The target was Thoeris anti-defense 2-like domain-containing protein from Companilactobacillus.

Target sequence: MKFDKAIKLMEQGYKLKRTNWNGDDQFVFLVKGETLGRTIEPHYTFDRVDSNLFRVLFDHNVFSDLLAIKTTSNQIQLGWLASQTDMLSDDWEVIENEQCN

Starting minibinder sequence: SAKEEAEYPLKQFMKQAIGVFLLIKEEGGKISAEEFMENNKERLEQLAKEAKENGLSEEQIDEFIEAYVQIMKAAS

Predicted complex (target, then binder):
Amino acid sequence: MKFDKAIKLMEQGYKLKRTNWNGDDQFVFLVKGETLGRTIEPHYTFDRVDSNLFRVLFDHNVFSDLLAIKTTSNQIQLGWLASQTDMLSDDWEVIENEQCN
Amino acid sequence: SAKEEAEYPLKQFMKQAIGVFLLIKEEGGKISAEEFMENNKERLEQLAKEAKENGLSEEQIDEFIEAYVQIMKAAS
């Protein structure tokens, strides 16, 4: 599939790869800002963190969506940047039918 | 404001990283806060460099990094 369809499927929670990425060990996915907001909300007052320190980062509860990559070394790296080659490719495919949230 | 625009990419990344770390833990992941931060250190350093180039002071960047590190430790 082309990259525009791949992005729409990532928004639905699918894991995407290019065919020339060997195997299924490397894939990209999208995390919705709303999911992050709901995940953090119960933890607004972490134990051992001053509320003033916490508010340095969390002055509001609005999060941008992000792209991330699971690498072949099993690391999750945030802020995956699509190359021009990635964006212009038509060999995007879904790894699993399971949604990644 | 120009300050808000300069800090936004860095601050959003830190907030996103905390959120994803919590998601991994909720799903049964075993990664430590230290390992997760190390895996994402290069991107964070690049965003801090860009924030400085856009006019954010070293003191403000250091304040954000300190908050990020302490919150990640508390999330462990």

All structures and effects on binding described here were computed by a prediction model, not measured in a laboratory.

## Step 1: Lys11Leu + Glu63Phe

Lys11Leu + Glu63Phe was predicted to impair binding relative to the starting sequence, which remained the working design. Lys11, in the binder's first helix, had lain against target Leu57 and formed a salt bridge with target Asp59. Leucine could not pair with that charge and only grazed Leu57. In helix 3, binder position 63 met target Val56 with either side chain, making the lysine the likelier loss.

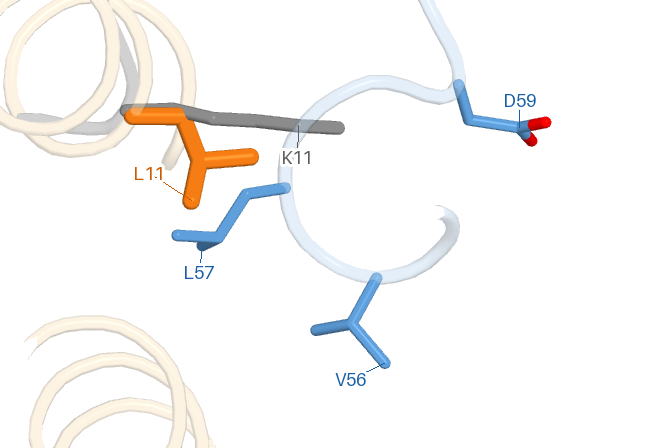
Lys11Leu is shown with the old side chain in gray, the new one in orange, and target Val56, Leu57 and Asp59 in blue. In every panel, a dashed line is a polar contact in that particular model; the text follows the consensus of the predictions, so the two can differ.

## Step 2: Gln16Ser + Asn39Leu

Gln16Ser + Asn39Leu gave a poorer predicted binder. Binder Gln16, in helix 1, had rested on target Leu36 and Leu66 while hydrogen bonding to the backbone of Ser64 and Asp65. Serine seemed too short for either job. In helix 2, binder Leu39 still touched target Gln75 but lacked the amide that had bonded to it. Either loss could have mattered.

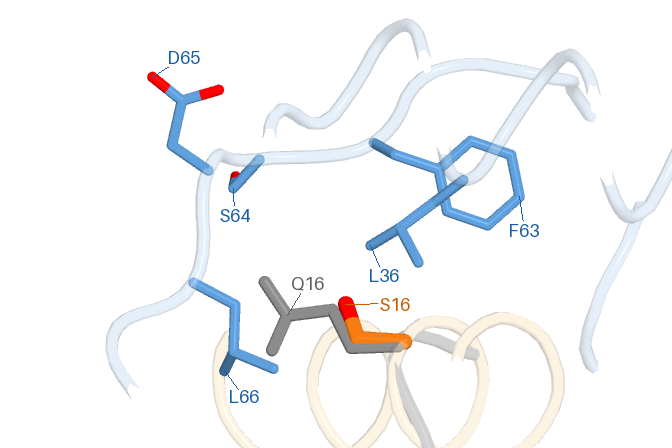
Gln16Ser is shown with target Leu36, Ser64, Asp65 and Leu66.

## Step 3: Lys11Ala + Arg43Trp

Predicted affinity decreased with Lys11Ala + Arg43Trp. Alanine gave up the salt bridge to target Asp59 and most of the contact with Leu57. In binder helix 2, tryptophan kept the arginine's contact with target Leu81 and added Gly79. As in step 1, the result suggested a cost to removing binder Lys11.

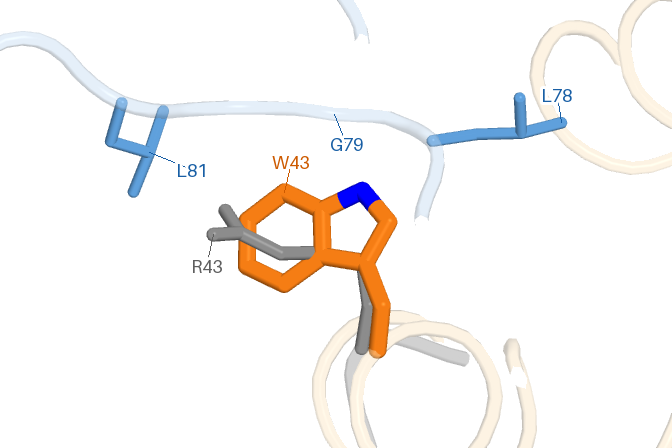
Arg43Trp is shown beside target Leu78, Gly79 and Leu81.

## Step 4: Gln16Arg + Phe64Leu

The Gln16Arg + Phe64Leu variant was predicted to bind far worse. Arginine preserved the glutamine's contacts and added a hydrogen bond to the target's Ser64 side chain. However, binder Tyr8 and Gln12 lost their bonds to that serine, and binder Lys15 lost its bond to the target's Val62 backbone, so the longer residue may have crowded its neighbours. Binder Leu64, in helix 3, also hardly reached target Val56 and Leu57, which the phenylalanine ring had covered.

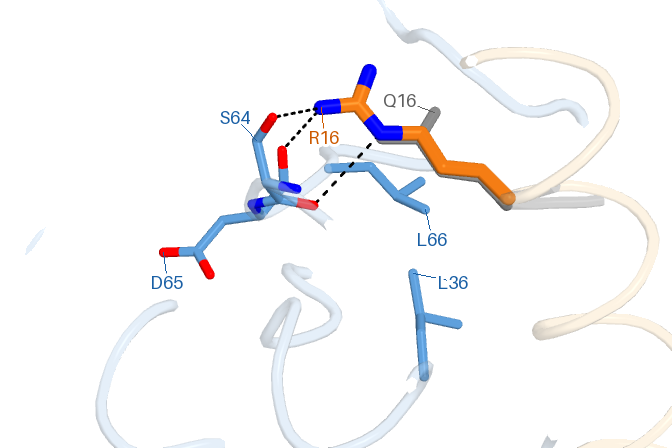
Gln16Arg is shown among target Leu36, Ser64, Asp65 and Leu66.

## Step 5: Gln16Arg + Ile71Tyr

Gln16Arg + Ile71Tyr was predicted to be strongly deleterious. Binder Ile71, in helix 3, had sat against target Phe46, Phe54 and Phe58. Tyrosine kept these contacts, reached target Val49 and bonded to the Tyr44 backbone. Yet binder Tyr8 and Gln12 again lost their bonds to target Ser64, and binder Phe64 left target Leu57. The repeated disruption around the serine pointed to Gln16Arg, although the tyrosine's bulk could have contributed.

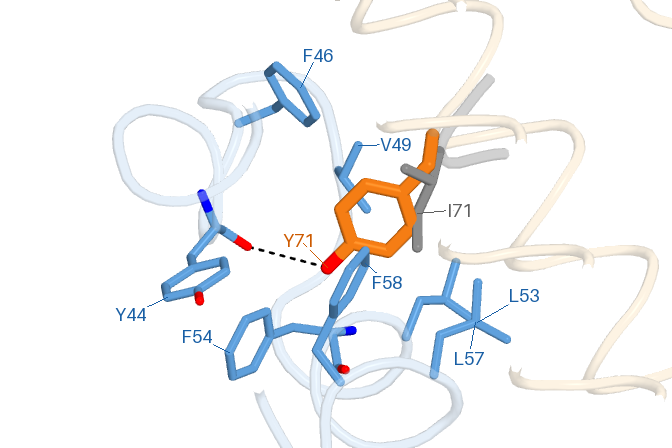
Ile71Tyr is shown with target Tyr44, Phe46, Val49, Phe54 and Phe58.

## Step 6: Glu26Pro + Phe64His

Glu26Pro + Phe64His was predicted to be neutral and was not kept. Binder Glu26 had only skimmed target Thr39 and His43, and proline made no lasting contact. Proline usually disrupts helices, but its place late in helix 1 may have limited the harm. Binder His64 stayed against target Val56 and Leu57, suggesting that a flat ring suited this surface better than leucine had.

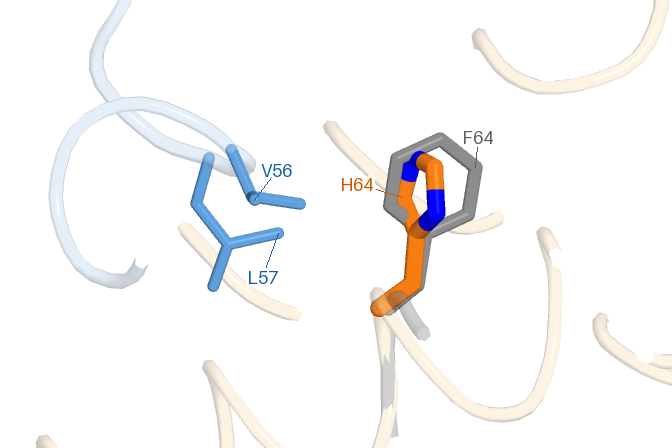
Phe64His is shown next to target Val56 and Leu57.

## Step 7: Lys11Gln + Ala74Pro

Lys11Gln + Ala74Pro lowered predicted affinity. Glutamine hydrogen bonded to the backbone of target Leu57 but, being uncharged, could not replace the salt bridge to Asp59. Proline lost the contact that binder Ala74 had made with target Phe46 and may also have strained the end of helix 3.

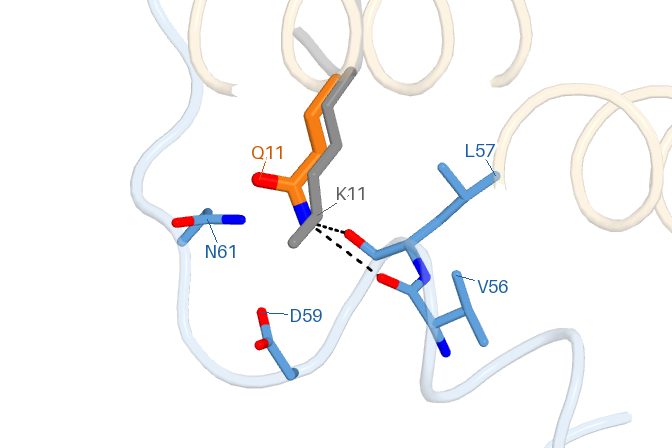
Lys11Gln is shown near target Val56, Leu57, Asp59 and Asn61.

## Step 8: Gly19Asp + Ala75Met

Gly19Asp + Ala75Met was predicted to impair binding severely. Binder Gly19, in helix 1, had lain close to target Leu36, Thr39 and Ile40, while binder Ala75, in helix 3, had touched target Phe46. The variant could not be placed reliably on the target, so its contacts offered no explanation. Forcing a carboxylate into a tight, largely nonpolar space was one plausible cause.

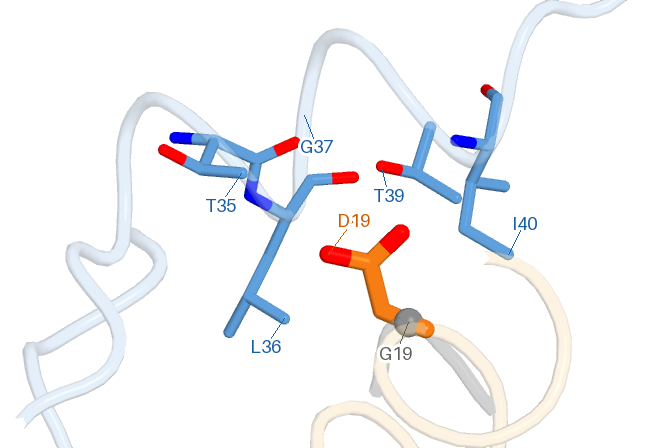
Gly19Asp is shown with target Thr35, Leu36, Thr39 and Ile40.

## Step 9: Gly19Ala + Asn39Gln

Gly19Ala + Asn39Gln was predicted to improve binding, and both edits entered the working design. The new methyl group of binder Ala19 met target Leu36 and Phe63, plausibly filling a small hydrophobic gap, and alanine also favours a helix more than glycine does. Binder Gln39 stayed against target Gln75 but, being longer, bonded to the backbone of target Ile76 instead. Elsewhere, binder Lys15 gained a bond to target His60, and binder Leu22 lost touch with target Ile40. Neither edit could be credited alone.

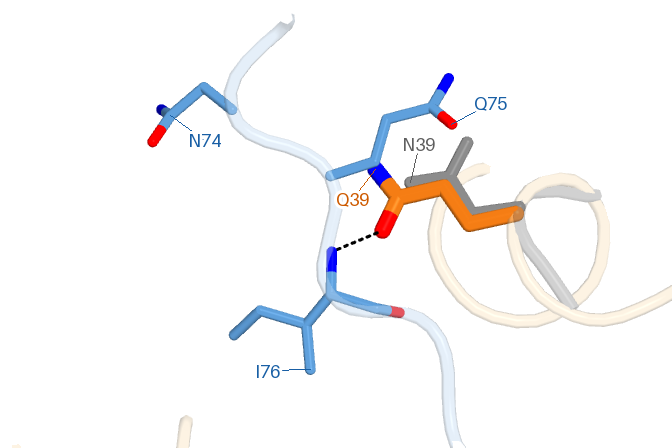
Asn39Gln is shown alongside target Asn74, Gln75 and Ile76.

## Step 10: Gln16Tyr + Glu27Gln

Gln16Tyr + Glu27Gln made a much poorer predicted binder than the new working design. Tyrosine retained the glutamine's contacts and added target Phe63. Around it, binder Tyr8 lost its bond to target Ser64, binder Lys11 its salt bridge, and binder Gln12 its contact with target Phe63. A bulky residue at position 16 again seemed to unsettle its neighbours. Binder Glu27, late in helix 1, had only brushed target Asn101, so losing that contact probably mattered less.

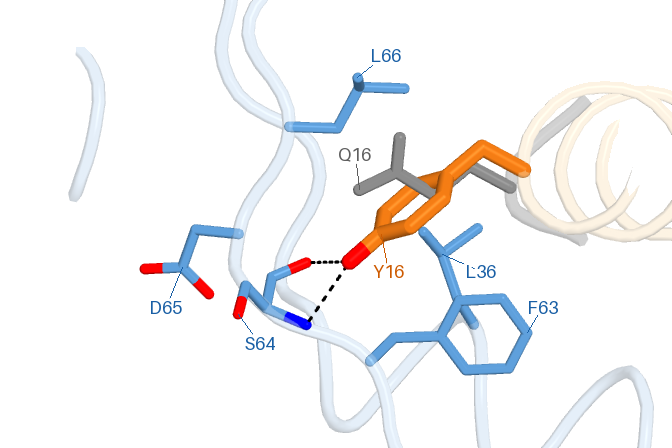
Gln16Tyr is shown among target Leu36, Phe63, Ser64 and Leu66.

## Step 11: Leu23Met + Glu63Lys

Predicted affinity increased with Leu23Met + Glu63Lys, and the pair was carried forward. In the working design, Leu23 of helix 1 had made only glancing contacts, whereas the longer, flexible methionine settled against target Val31, Thr35 and Thr39. Binder Lys63 touched target Val56 as glutamate had, though the charge reversal might have suited an acidic target. Binder Ala19 exchanged target Phe63 for Ile40, binder Arg43 gained target Leu81, and binder Ile71 lost target Phe46. The benefit could have come from either edit.

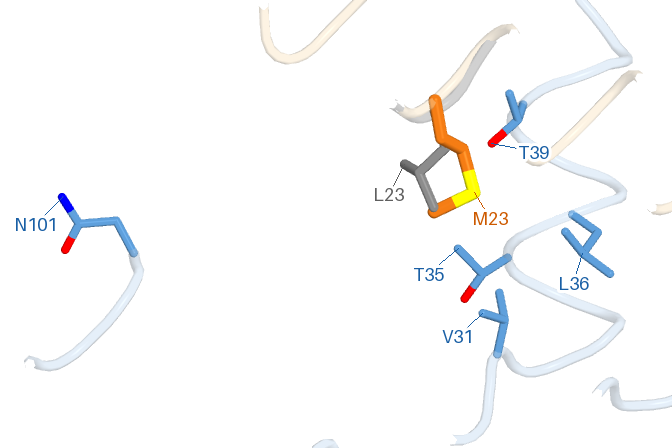
Leu23Met is shown with target Val31, Thr35, Thr39 and Asn101.

## Step 12: Lys15Val + Ala17Tyr

Lys15Val + Ala17Tyr, both in helix 1, caused a large drop in predicted affinity. Binder Lys15 had laid its carbon chain on target Leu57, Phe58 and Phe63 while its amine bonded to His60 and Val62. Valine kept only the nonpolar contacts. Binder Tyr17 gained packing and a backbone bond at target Leu78, but binder Tyr8 and Gln12 lost their hydrogen bonds to the target loop bearing Val62 and Ser64. The loss of this polar network probably outweighed any gain.

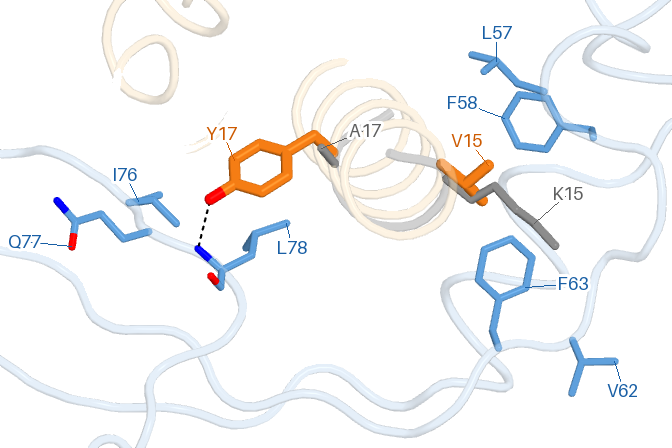
Lys15Val + Ala17Tyr is shown with target Leu57, Phe58, Val62, Phe63 and Leu78.

## Step 13: Ala17Val + Ile71Leu

The Ala17Val + Ile71Leu variant was predicted to bind worse. Both residues gained hydrophobic contact: binder Val17 reached target Leu78, and binder Leu71 added target Val49, Leu53 and Leu57 to Phe54 and Phe58. However, binder Gln12 lost its bonds to the target backbone at Val62 and Ser64, as did binder Lys15 at Val62. The extra packing may have nudged helix 1 away from that loop.

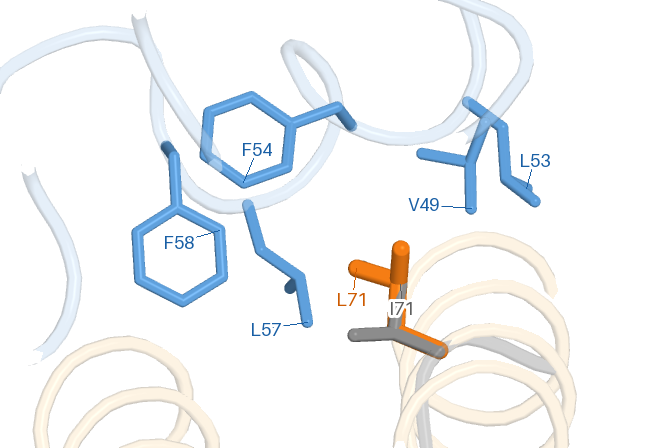
Ile71Leu is shown amid target Val49, Leu53, Phe54, Leu57 and Phe58.

## Step 14: Leu22Ile + Met23Ala

Leu22Ile + Met23Ala left predicted binding about the same, and the working design stood. In helix 1, binder Ile22 kept target His43 and added Thr39, while binder Ala23 gave up nearly all of the methionine's contacts. Either isoleucine compensated, or the methionine mattered less than its packing in step 11 had suggested.

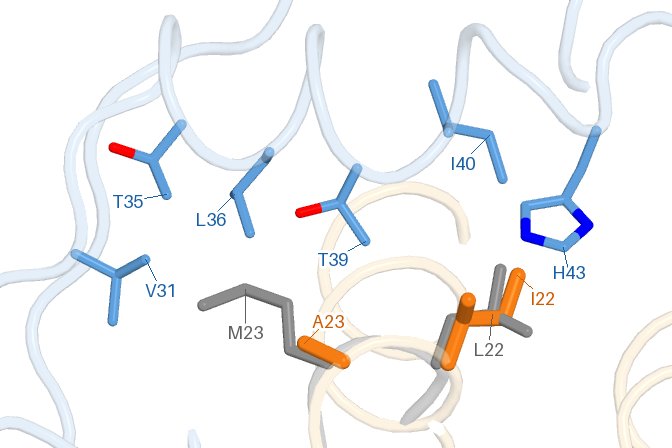
Leu22Ile + Met23Ala is shown near target Val31, Thr35, Thr39 and His43.

## Step 15: Phe36Met + Ala67Glu

Phe36Met + Ala67Glu was predicted to be highly deleterious. Binder Ala67, in helix 3, had fitted against target Leu53, Val56 and Leu57. Glutamate was modelled with a bond to the Leu57 backbone, but it brought a larger, charged group onto a hydrophobic patch, where shedding its water was probably costly. Binder Met36, in helix 2, still touched target Leu78, although removing the aromatic ring may also have hurt.

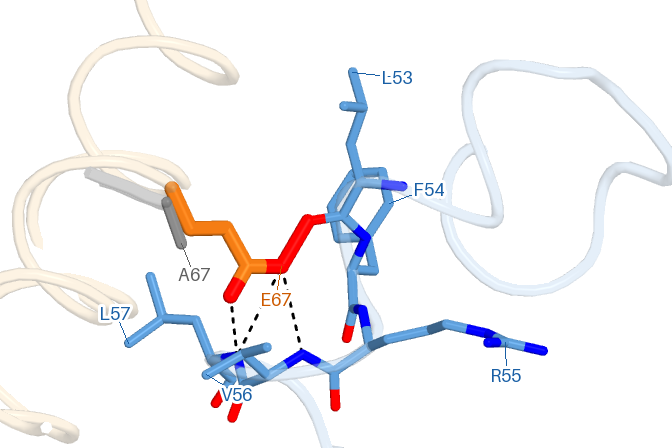
Ala67Glu is shown beside target Leu53, Val56 and Leu57.

## Step 16: Ala17Ile + Ala19Gly

Ala17Ile + Ala19Gly yielded a poorer predicted binder. Binder Ile17 gained contact with target Leu78, but glycine at binder position 19 gave up the methyl group's packing against target Leu36 and Ile40. Binder Lys15 also lost its bonds to target His60, and binder Gln12 its bond to target Ser64. This fitted a useful role for Ala19, though every variant with a larger residue at position 17 had also shed hydrogen bonds to this loop.

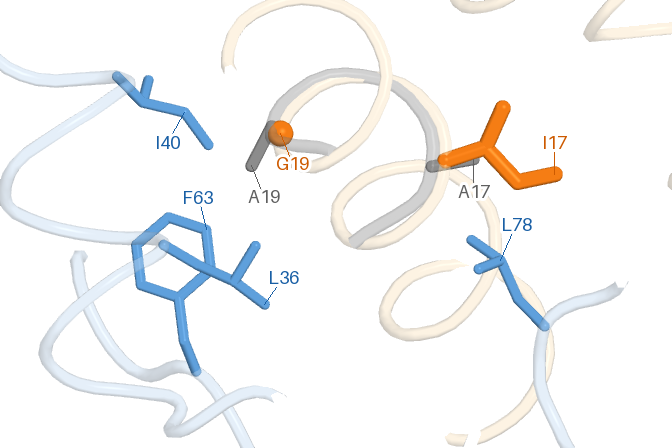
Ala17Ile + Ala19Gly is shown with target Leu36, Ile40, Phe63 and Leu78.

## Step 17: Lys15Arg + Arg43Gln

Lys15Arg + Arg43Gln was predicted to be neutral and was not adopted. Unlike valine, arginine at binder position 15 offered a long chain with a positive tip, preserving the lysine's contacts and adding a bond to the backbone of target Leu57. Binder Gln12 traded its backbone bonds for one to the target's Ser64 side chain. Binder Gln43 no longer reached target Leu81, a loss that was apparently minor or offset.

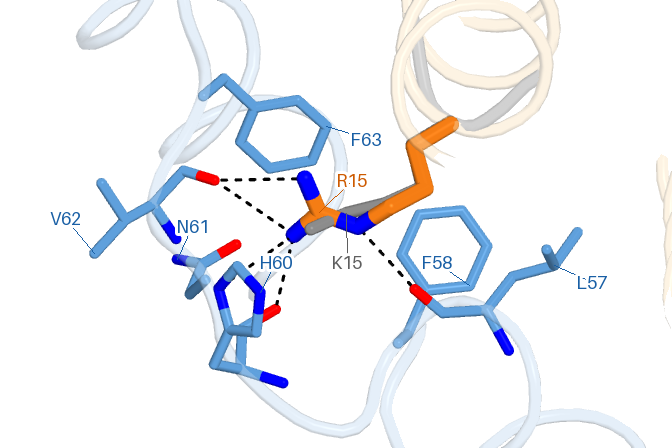
Lys15Arg is shown among target Leu57, Phe58, His60, Val62 and Phe63.

## Final design

The best design was the one from step 11, carrying Gly19Ala + Leu23Met + Asn39Gln + Glu63Lys. It was predicted to bind far better than the starting design, and its interface was modelled with confidence.

Final sequence: SAKEEAEYPLKQFMKQAIAVFLMIKEEGGKISAEEFMEQNKERLEQLAKEAKENGLSEEQIDKFIEAYVQIMKAAS

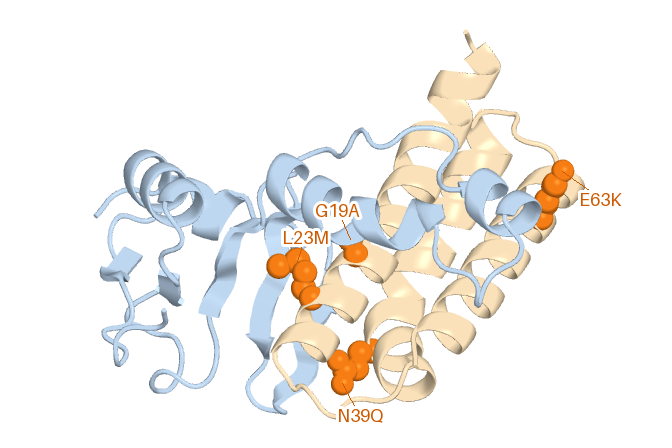
The final complex is shown with the target in pale blue, the binder in pale orange, and the side chains that differ from the start as orange spheres.

## What the predictions favoured

Because edits came in pairs, preferences at single positions remained inferences. The predictions favoured a binder whose first helix was tied by polar contacts to the target loop from Asp59 to Ser64. On the binder, this meant lysine at 11 for the salt bridge, lysine or arginine at 15, and glutamine at 16, with Tyr8 and Gln12 supplying further hydrogen bonds.

Around that network, the predictions favoured closely fitted nonpolar side chains. Alanine suited binder position 19, against target Leu36 and Ile40, and position 67, against target Leu53, Val56 and Leu57. A ring at binder position 64 covered target Val56 and Leu57, and isoleucine at 71 met target Phe54 and Phe58. Binder Phe36, Gln39 and Asn40 held the target strand from Gln75 to Leu78, the ring by packing and the amides by bonding to its backbone. Binder Met23 and Lys63 were favoured as a pair, while positions 22, 23, 26 and 43 tolerated change in some combinations.

The predictions disfavoured removing the positive charge at binder position 11 or 15, shrinking or enlarging Gln16, enlarging Ala17, and placing an acid at 19 or 67. Added contacts did not raise predicted affinity when they came at the expense of hydrogen bonds to the target loop.